User: The target is a DUF2642 domain-containing protein from Anaerobacillus.

Target sequence: MNPLKKLKENSTSVSLELKIPYRGLTSVYGTILDIDEEKHSLLFYTVDFHVVEHFNLKDIDHITAGNQILSFIFVKD

Starting minibinder: NSPPNAGSSGNEKLFILMIVFPPEMEPVVRPLLREFKEKIEGKSKEEFIREEEKFYRRIEREIREHKKKRQ

The predicted pose of the binder on its target:
């Protein structure tokens, strides 16, 4: 969770690479506004559409920020 | 969009895998990441931890070997 919080705190512009297209795009550019750790979701400002949207981490394949990739792995405890 | 399932019936733990690499290494890193994610699908936490360690060592080795070729 720490790397994701760092992107939010720094208002880093990132690309969300989605498993399911959002408004016809599989890659959505913007910034993370908030993180819901319990629901595993992001409140995200989409630069492409100028709207705020919720994305579930399970629907995100990975996030690209420069030469950094974040991927989300859910394992049974 | 289908309504999301409220999650699994068991507890799931989220791990965030972070990879930093020289930009020219992206074509090497992406296939390795995909292979790793497929390999750990459905695996236990213990198996994930062991495979994650092997994955990071593989990435570090590939980056190191690339740097040696540039020298």
């Amino acid at each position: 969770m720490n790397p994701l919080k760092k992107l939010k705190e720094n208002s880093t512009s990132v690309s969300l690479e989605l498993k399911i297209p959002y408004r016809g795009l599989t890659s959505v550019y913007g910034t993370i506004l908030d993180i819901d750790e319990e629901k595993h979701s992001l409140l995200f400002y989409t630069v492409d559409f100028h709207v705020v949207e919720h994305f579930n981490l399970k629907d995100i394949d990975h996030i690209t920020a420069g030469n950094q990739i974040l991927s989300f792995i859910f394992v049974k405890d | 969009n289908s309504p999301p399932n409220a999650g699994s019936s068991g507890n799931e733990k989220l791990f965030i895998l972070m990879i930093v690499f020289p930009p020219e290494m992206e074509p090497v890193v992406r296939p390795l990441l995909r292979e790793f994610k497929e390999k750990i699908e459905g695996k236990s936490k213990e198996e994930f931890i062991r495979e994650e360690e092997k994955f990071y060592r593989r990435i570090e080795r590939e980056i190191r070997e690339h740097k040696k070729k540039r020298q």

All structures and binding outcomes here are computed predictions, not measurements. What does the binder edit K43R do?

Expert: Predicted binding is unchanged with K43R. The binder's loop residue Lys43 only grazes target Val75, and arginine likewise just brushes Val75 and Lys76, so the swap probably has little to act on. The starting design remains the parent sequence.

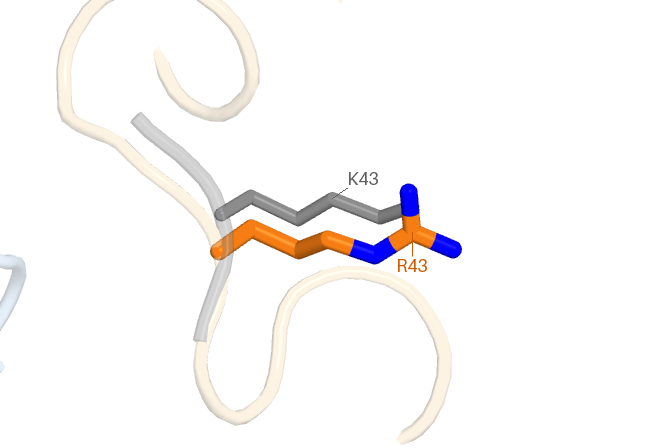
K43R is shown with the old side chain gray and the new one orange; target residues, blue in close-ups, are too distant to appear. Dashes in these pictures mark polar contacts in a single prediction; the description keeps to bonds found in a majority of the models.

User: What about N11Y, V20N and F48M together?

Expert: This variant ranks lower and is dropped. In the binder's loop, Tyr11 loses the backbone hydrogen bond that Asn11 makes with target Asp77. On the strand, Asn20 hydrogen-bonds to target Gln68 in place of valine's packing. In the second helix, Met48 hardly reaches target Ile73 and Val75, which Phe48 rests against. Either the lost backbone bond or the looser hydrophobic contact could be responsible.

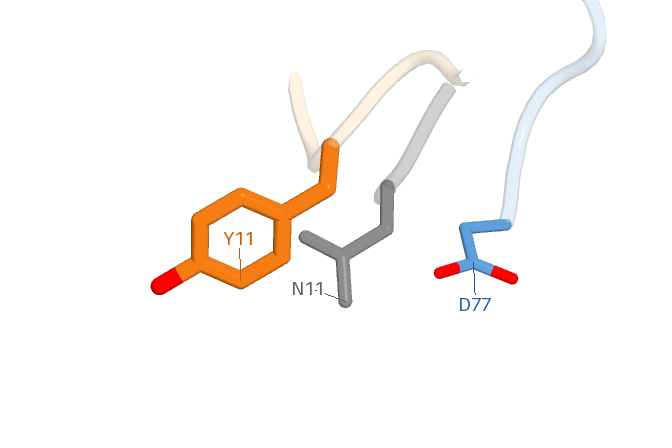
N11Y is shown with target Asp77.

User: And F48Y alone?

Expert: F48Y improves predicted binding. Tyrosine keeps an aromatic ring against target Ile73 and Val75, and its hydroxyl has no evident target partner. Elsewhere, binder Pro23 gains contact with target Asn67, while binder Ile16 loses target Leu4. These contacts do not clearly explain the gain. F48Y joins the parent sequence.

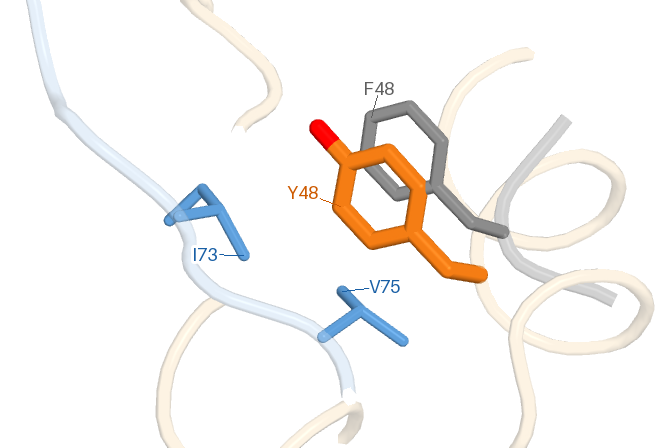
F48Y is shown with target Ile73 and Val75.

User: How do M18R, V20N and L33I fare?

Expert: They rank about level with the parent sequence and are not kept. On the binder's strand, Arg18 touches target Pro3, Gln68 and Leu70 just as methionine does, plausibly through its long hydrocarbon stem. Binder Asn20 and, in the first helix, Ile33 turn glancing contacts into packing against target Gln68 and Ile69, respectively. Binder Lys37 loses contact with target Ile73, which may offset those gains.

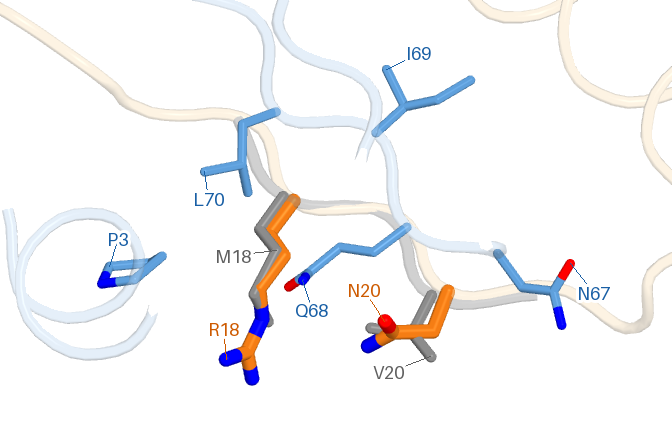
M18R and V20N are shown with target Pro3 and Asn67 through Leu70.

User: What happens with E12F, F15W and Y48M?

Expert: Predicted binding is greatly reduced, so the parent sequence stays. On the binder's strand, Phe12 trades a salt bridge with target Lys58 for packing against Phe74 and Lys76. Binder Trp15 keeps its backbone bond and lies against target Ile73 and Val75, while Met48 retains only Val75 of that pair. Both variants containing Met48 rank lower, hinting that a ring fits better there, but neither isolates the edit.

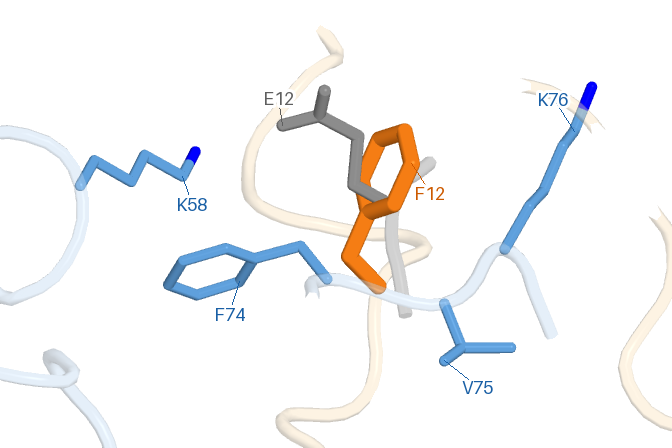
E12F is shown with target Lys58, Phe74, Val75 and Lys76.

User: What about S8L, E26V and I40M?

Expert: This combination is superior by the score, and all three edits enter the parent sequence. The new side chains touch little: loop position 8 has no lasting target contact before or after, and in the first helix Val26 now grazes target Thr64 while Met40 gives up a faint contact with target Ile73.

Nearby, binder Arg30 gains a salt bridge with target Glu17, and both it and binder Leu33 settle against target His62, although the binder loses some packing on target Gln68 and Ile69. Removing the negative Glu26 one turn away might free Arg30 to face the target, but no single edit can be credited.

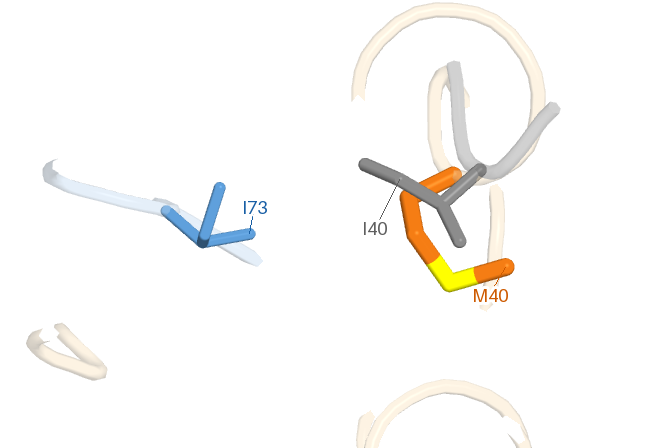
I40M is shown with target Ile73.

User: How does L17M compare?

Expert: L17M is predicted to diminish binding and is discarded. The binder's strand residue Leu17 both forms a backbone hydrogen bond with target Ser71 and packs against it. Methionine keeps only the bond, suggesting that branched leucine fills this spot better than a flexible, unbranched chain.

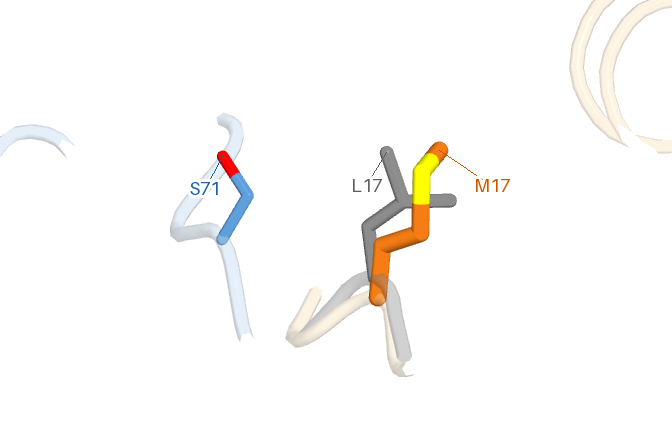
L17M is shown with target Ser71.

User: And F21V?

Expert: F21V ranks lower. In the loop after the binder's strand, Phe21 spreads across target Asn67, Gln68 and Ile69. Valine preserves the backbone bond to Asn67 but packs only against Ile69. Binder Val26 and Val29 also pick up Ile69, yet binder Pro23, Arg30 and Leu33 each lose a contact. The large ring may help seat this end of the interface, and it stays.

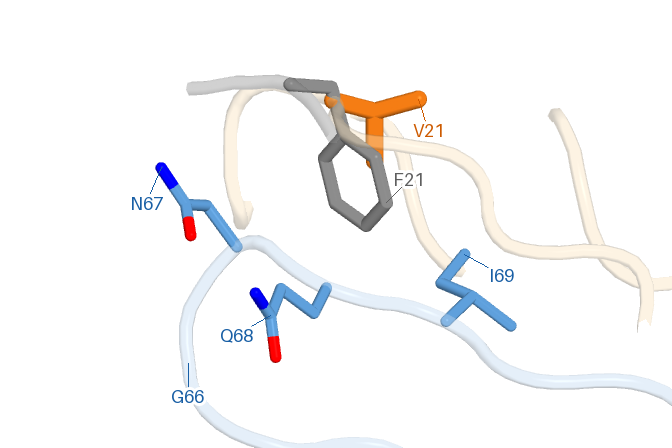
F21V is shown with target Gly66 through Ile69.

User: What do F15Y, K37R and K45N do?

Expert: The variant is far inferior by the score and is set aside. Binder Tyr15 retains phenylalanine's contacts. In the first helix, Arg37 keeps the salt bridge to target Asp61, but loses the hydrogen bond to target Ser71 and brings its positive charge near target Lys19. In the second helix, Asn45 exchanges packing on target Val75 and a salt bridge with Asp77 for a backbone bond to Lys76. Binder Arg30 also loses its links to target Glu17 and Thr64. Poorer charge pairing is a plausible cause, though the edits cannot be separated.

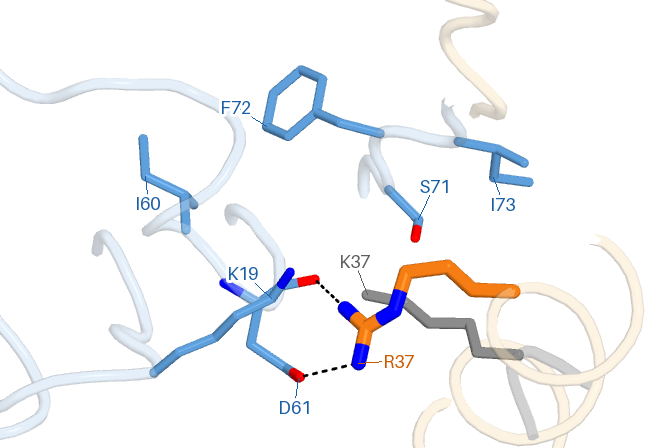
K37R is shown with target residues including Lys19, Asp61, Ser71 and Ile73.

User: How about L17Y, P23G and K45W?

Expert: These rank far lower and are not adopted. The binder cannot be placed reliably, so its new contacts are unknown. In the parent sequence, Leu17 sits against target Ser71, Pro23 against target Gly66 and Asn67, and Lys45 pairs with target Asp77. Crowding at the strand, a looser start to the first helix and a missing charge could each contribute.

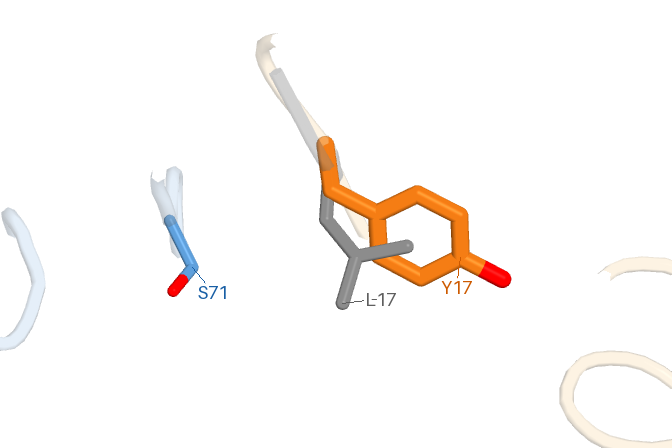
L17Y is shown with target Ser71.

User: What is the effect of K13R?

Expert: K13R leaves predicted binding essentially unchanged. This binder strand position keeps its backbone bond to target Val75, and arginine adds packing and a salt bridge with target Asp77. That residue ends the target chain, where mobility and water may make an ion pair worth little. The parent sequence keeps lysine.

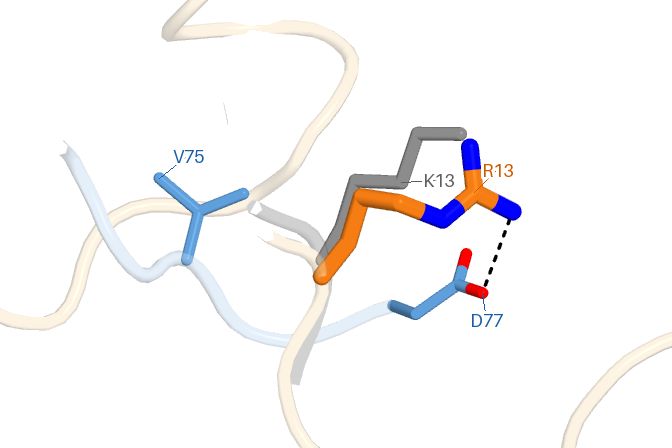
K13R is shown with target Val75 and Asp77.

User: And K13P, I16A and R30Q?

Expert: Together they are predicted to diminish binding sharply, and none is kept. Binder Pro13 still has a backbone bond to target Val75 and adds packing there, although proline lacks an amide hydrogen and generally suits strands poorly. The binder's strand residue Ile16 reaches target Met1, Leu70 and Phe72, whereas alanine reaches only Phe72. Binder Gln30 loses arginine's salt bridge to target Glu17 and hydrogen bonds to His62 and Thr64. Thinning a hydrophobic cluster and a polar network at once may account for the drop.

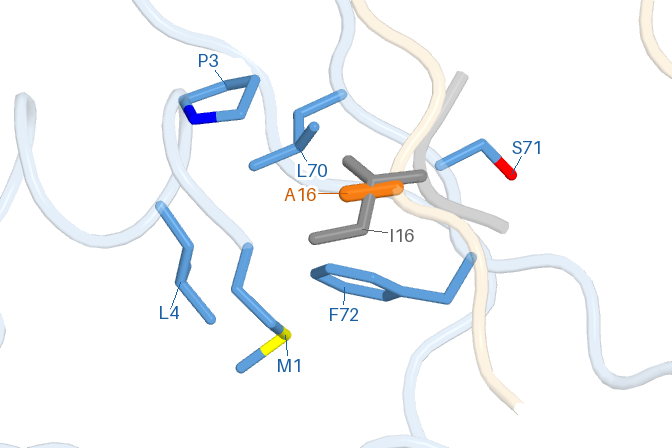
I16A is shown with target residues including Met1, Leu70 and Phe72.

User: Where does P23Q rank?

Expert: It ranks about the same, leaving the parent sequence as it is. At the start of the binder's first helix, Pro23 touches target Gly66 and Asn67, while glutamine touches only Gly66. Binder Lys43 and Lys45 gain backbone bonds to target Lys76. The lost contact appears either minor or compensated.

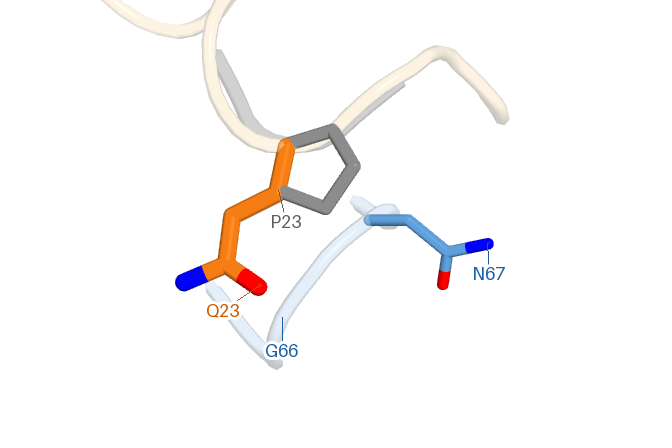
P23Q is shown with target Gly66 and Asn67.

User: What about F15H?

Expert: Predicted binding is much reduced by F15H, which is dropped. On the binder's strand, histidine maintains the backbone bond to target Ile73 but loses phenylalanine's packing against target Val75. A smaller, more polar ring probably covers this hydrophobic surface poorly, even with binder Leu17 now touching Ile73.

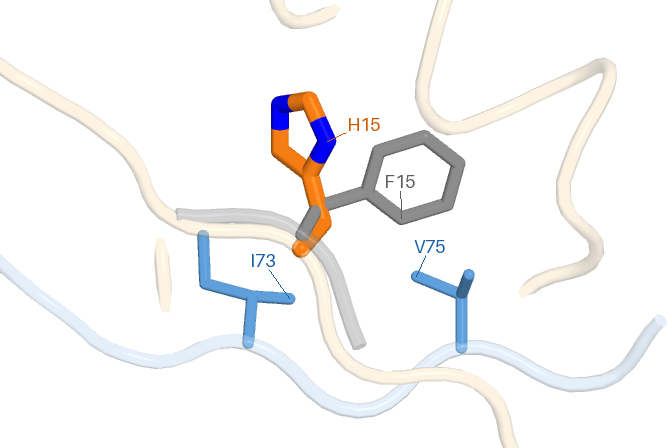
F15H is shown with target Ile73 and Val75.

User: How do E12D, L17H and I19K compare?

Expert: They fall far below the parent sequence by the score and are discarded. No dependable arrangement of the complex emerges, so only the old contacts offer clues. All three sit on the binder's strand: Glu12 meets target Lys58 and Phe74, while Leu17 and Ile19 form backbone bonds with target Ser71 and Ile69. Shortening the acid and replacing two hydrophobic side chains with polar ones may undermine that pairing.

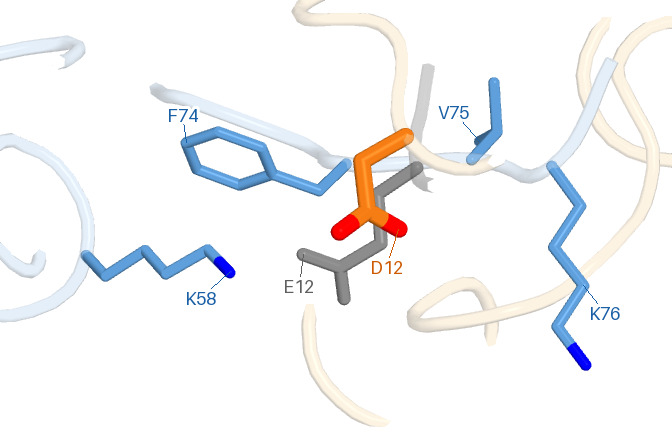
E12D is shown with target Lys58, Phe74, Val75 and Lys76.

User: And F15V?

Expert: F15V ranks far lower, so Phe15 stays. Valine is hydrophobic, suits strands and keeps the backbone bond to target Ile73, but like histidine it loses target Val75. Binder Leu17 and Phe36 gain contact with Ile73, while binder Lys37 comes near the like charge of target Lys19. Taken with F15H, this suggests that position 15 needs reach as well as hydrophobicity.

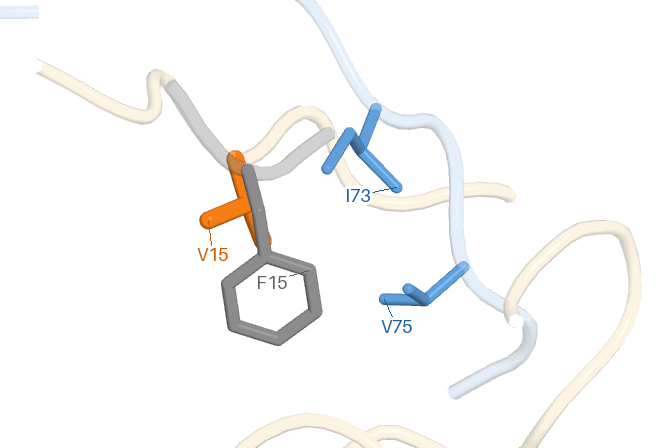
F15V is shown with target Ile73 and Val75.

User: Which design is best overall, and what does this target want from a binder?

Expert: The best carries S8L, E26V, I40M and F48Y, and its predicted binding is greatly improved over the start, with a confidently modelled interface.

Final sequence: NSPPNAGLSGNEKLFILMIVFPPEMVPVVRPLLREFKEKMEGKSKEEYIREEEKFYRRIEREIREHKKKRQ

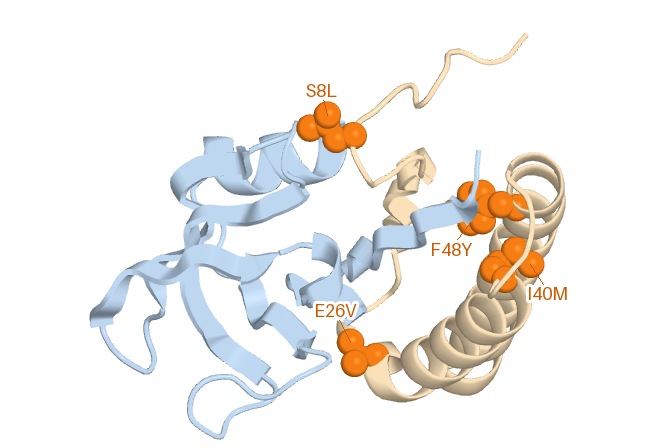
The final complex is shown with the target pale blue, the binder pale orange and the side chains that differ from the start as orange spheres.

The predictions favor a binder strand and adjoining loop whose residues 13, 15, 17, 19 and 21 pair through the backbone with target Val75, Ile73, Ser71, Ile69 and Asn67. Single edits support a large hydrophobic ring at binder position 15 over target Val75, leucine at 17 against target Ser71, phenylalanine at 21 across target Asn67 to Ile69, and tyrosine at 48 over target Ile73 and Val75. Binder Leu14, Ile16 and Met18 add hydrophobic cover along target Phe74, Phe72 and Leu70.

Around this core, the models favor complementary charges, though the evidence comes from combined edits: binder Glu12, Arg30, Lys37 and Lys45 pair with target Lys58, Glu17, Asp61 and Asp77, respectively. Arginine at binder position 13 or 43 and glutamine at 23 are tolerated without predicted gain. The predictions argue against shrinking the rings at 15 and 21 or replacing Leu17 and, more tentatively, against breaking those salt bridges or bringing positive charge near target Lys19.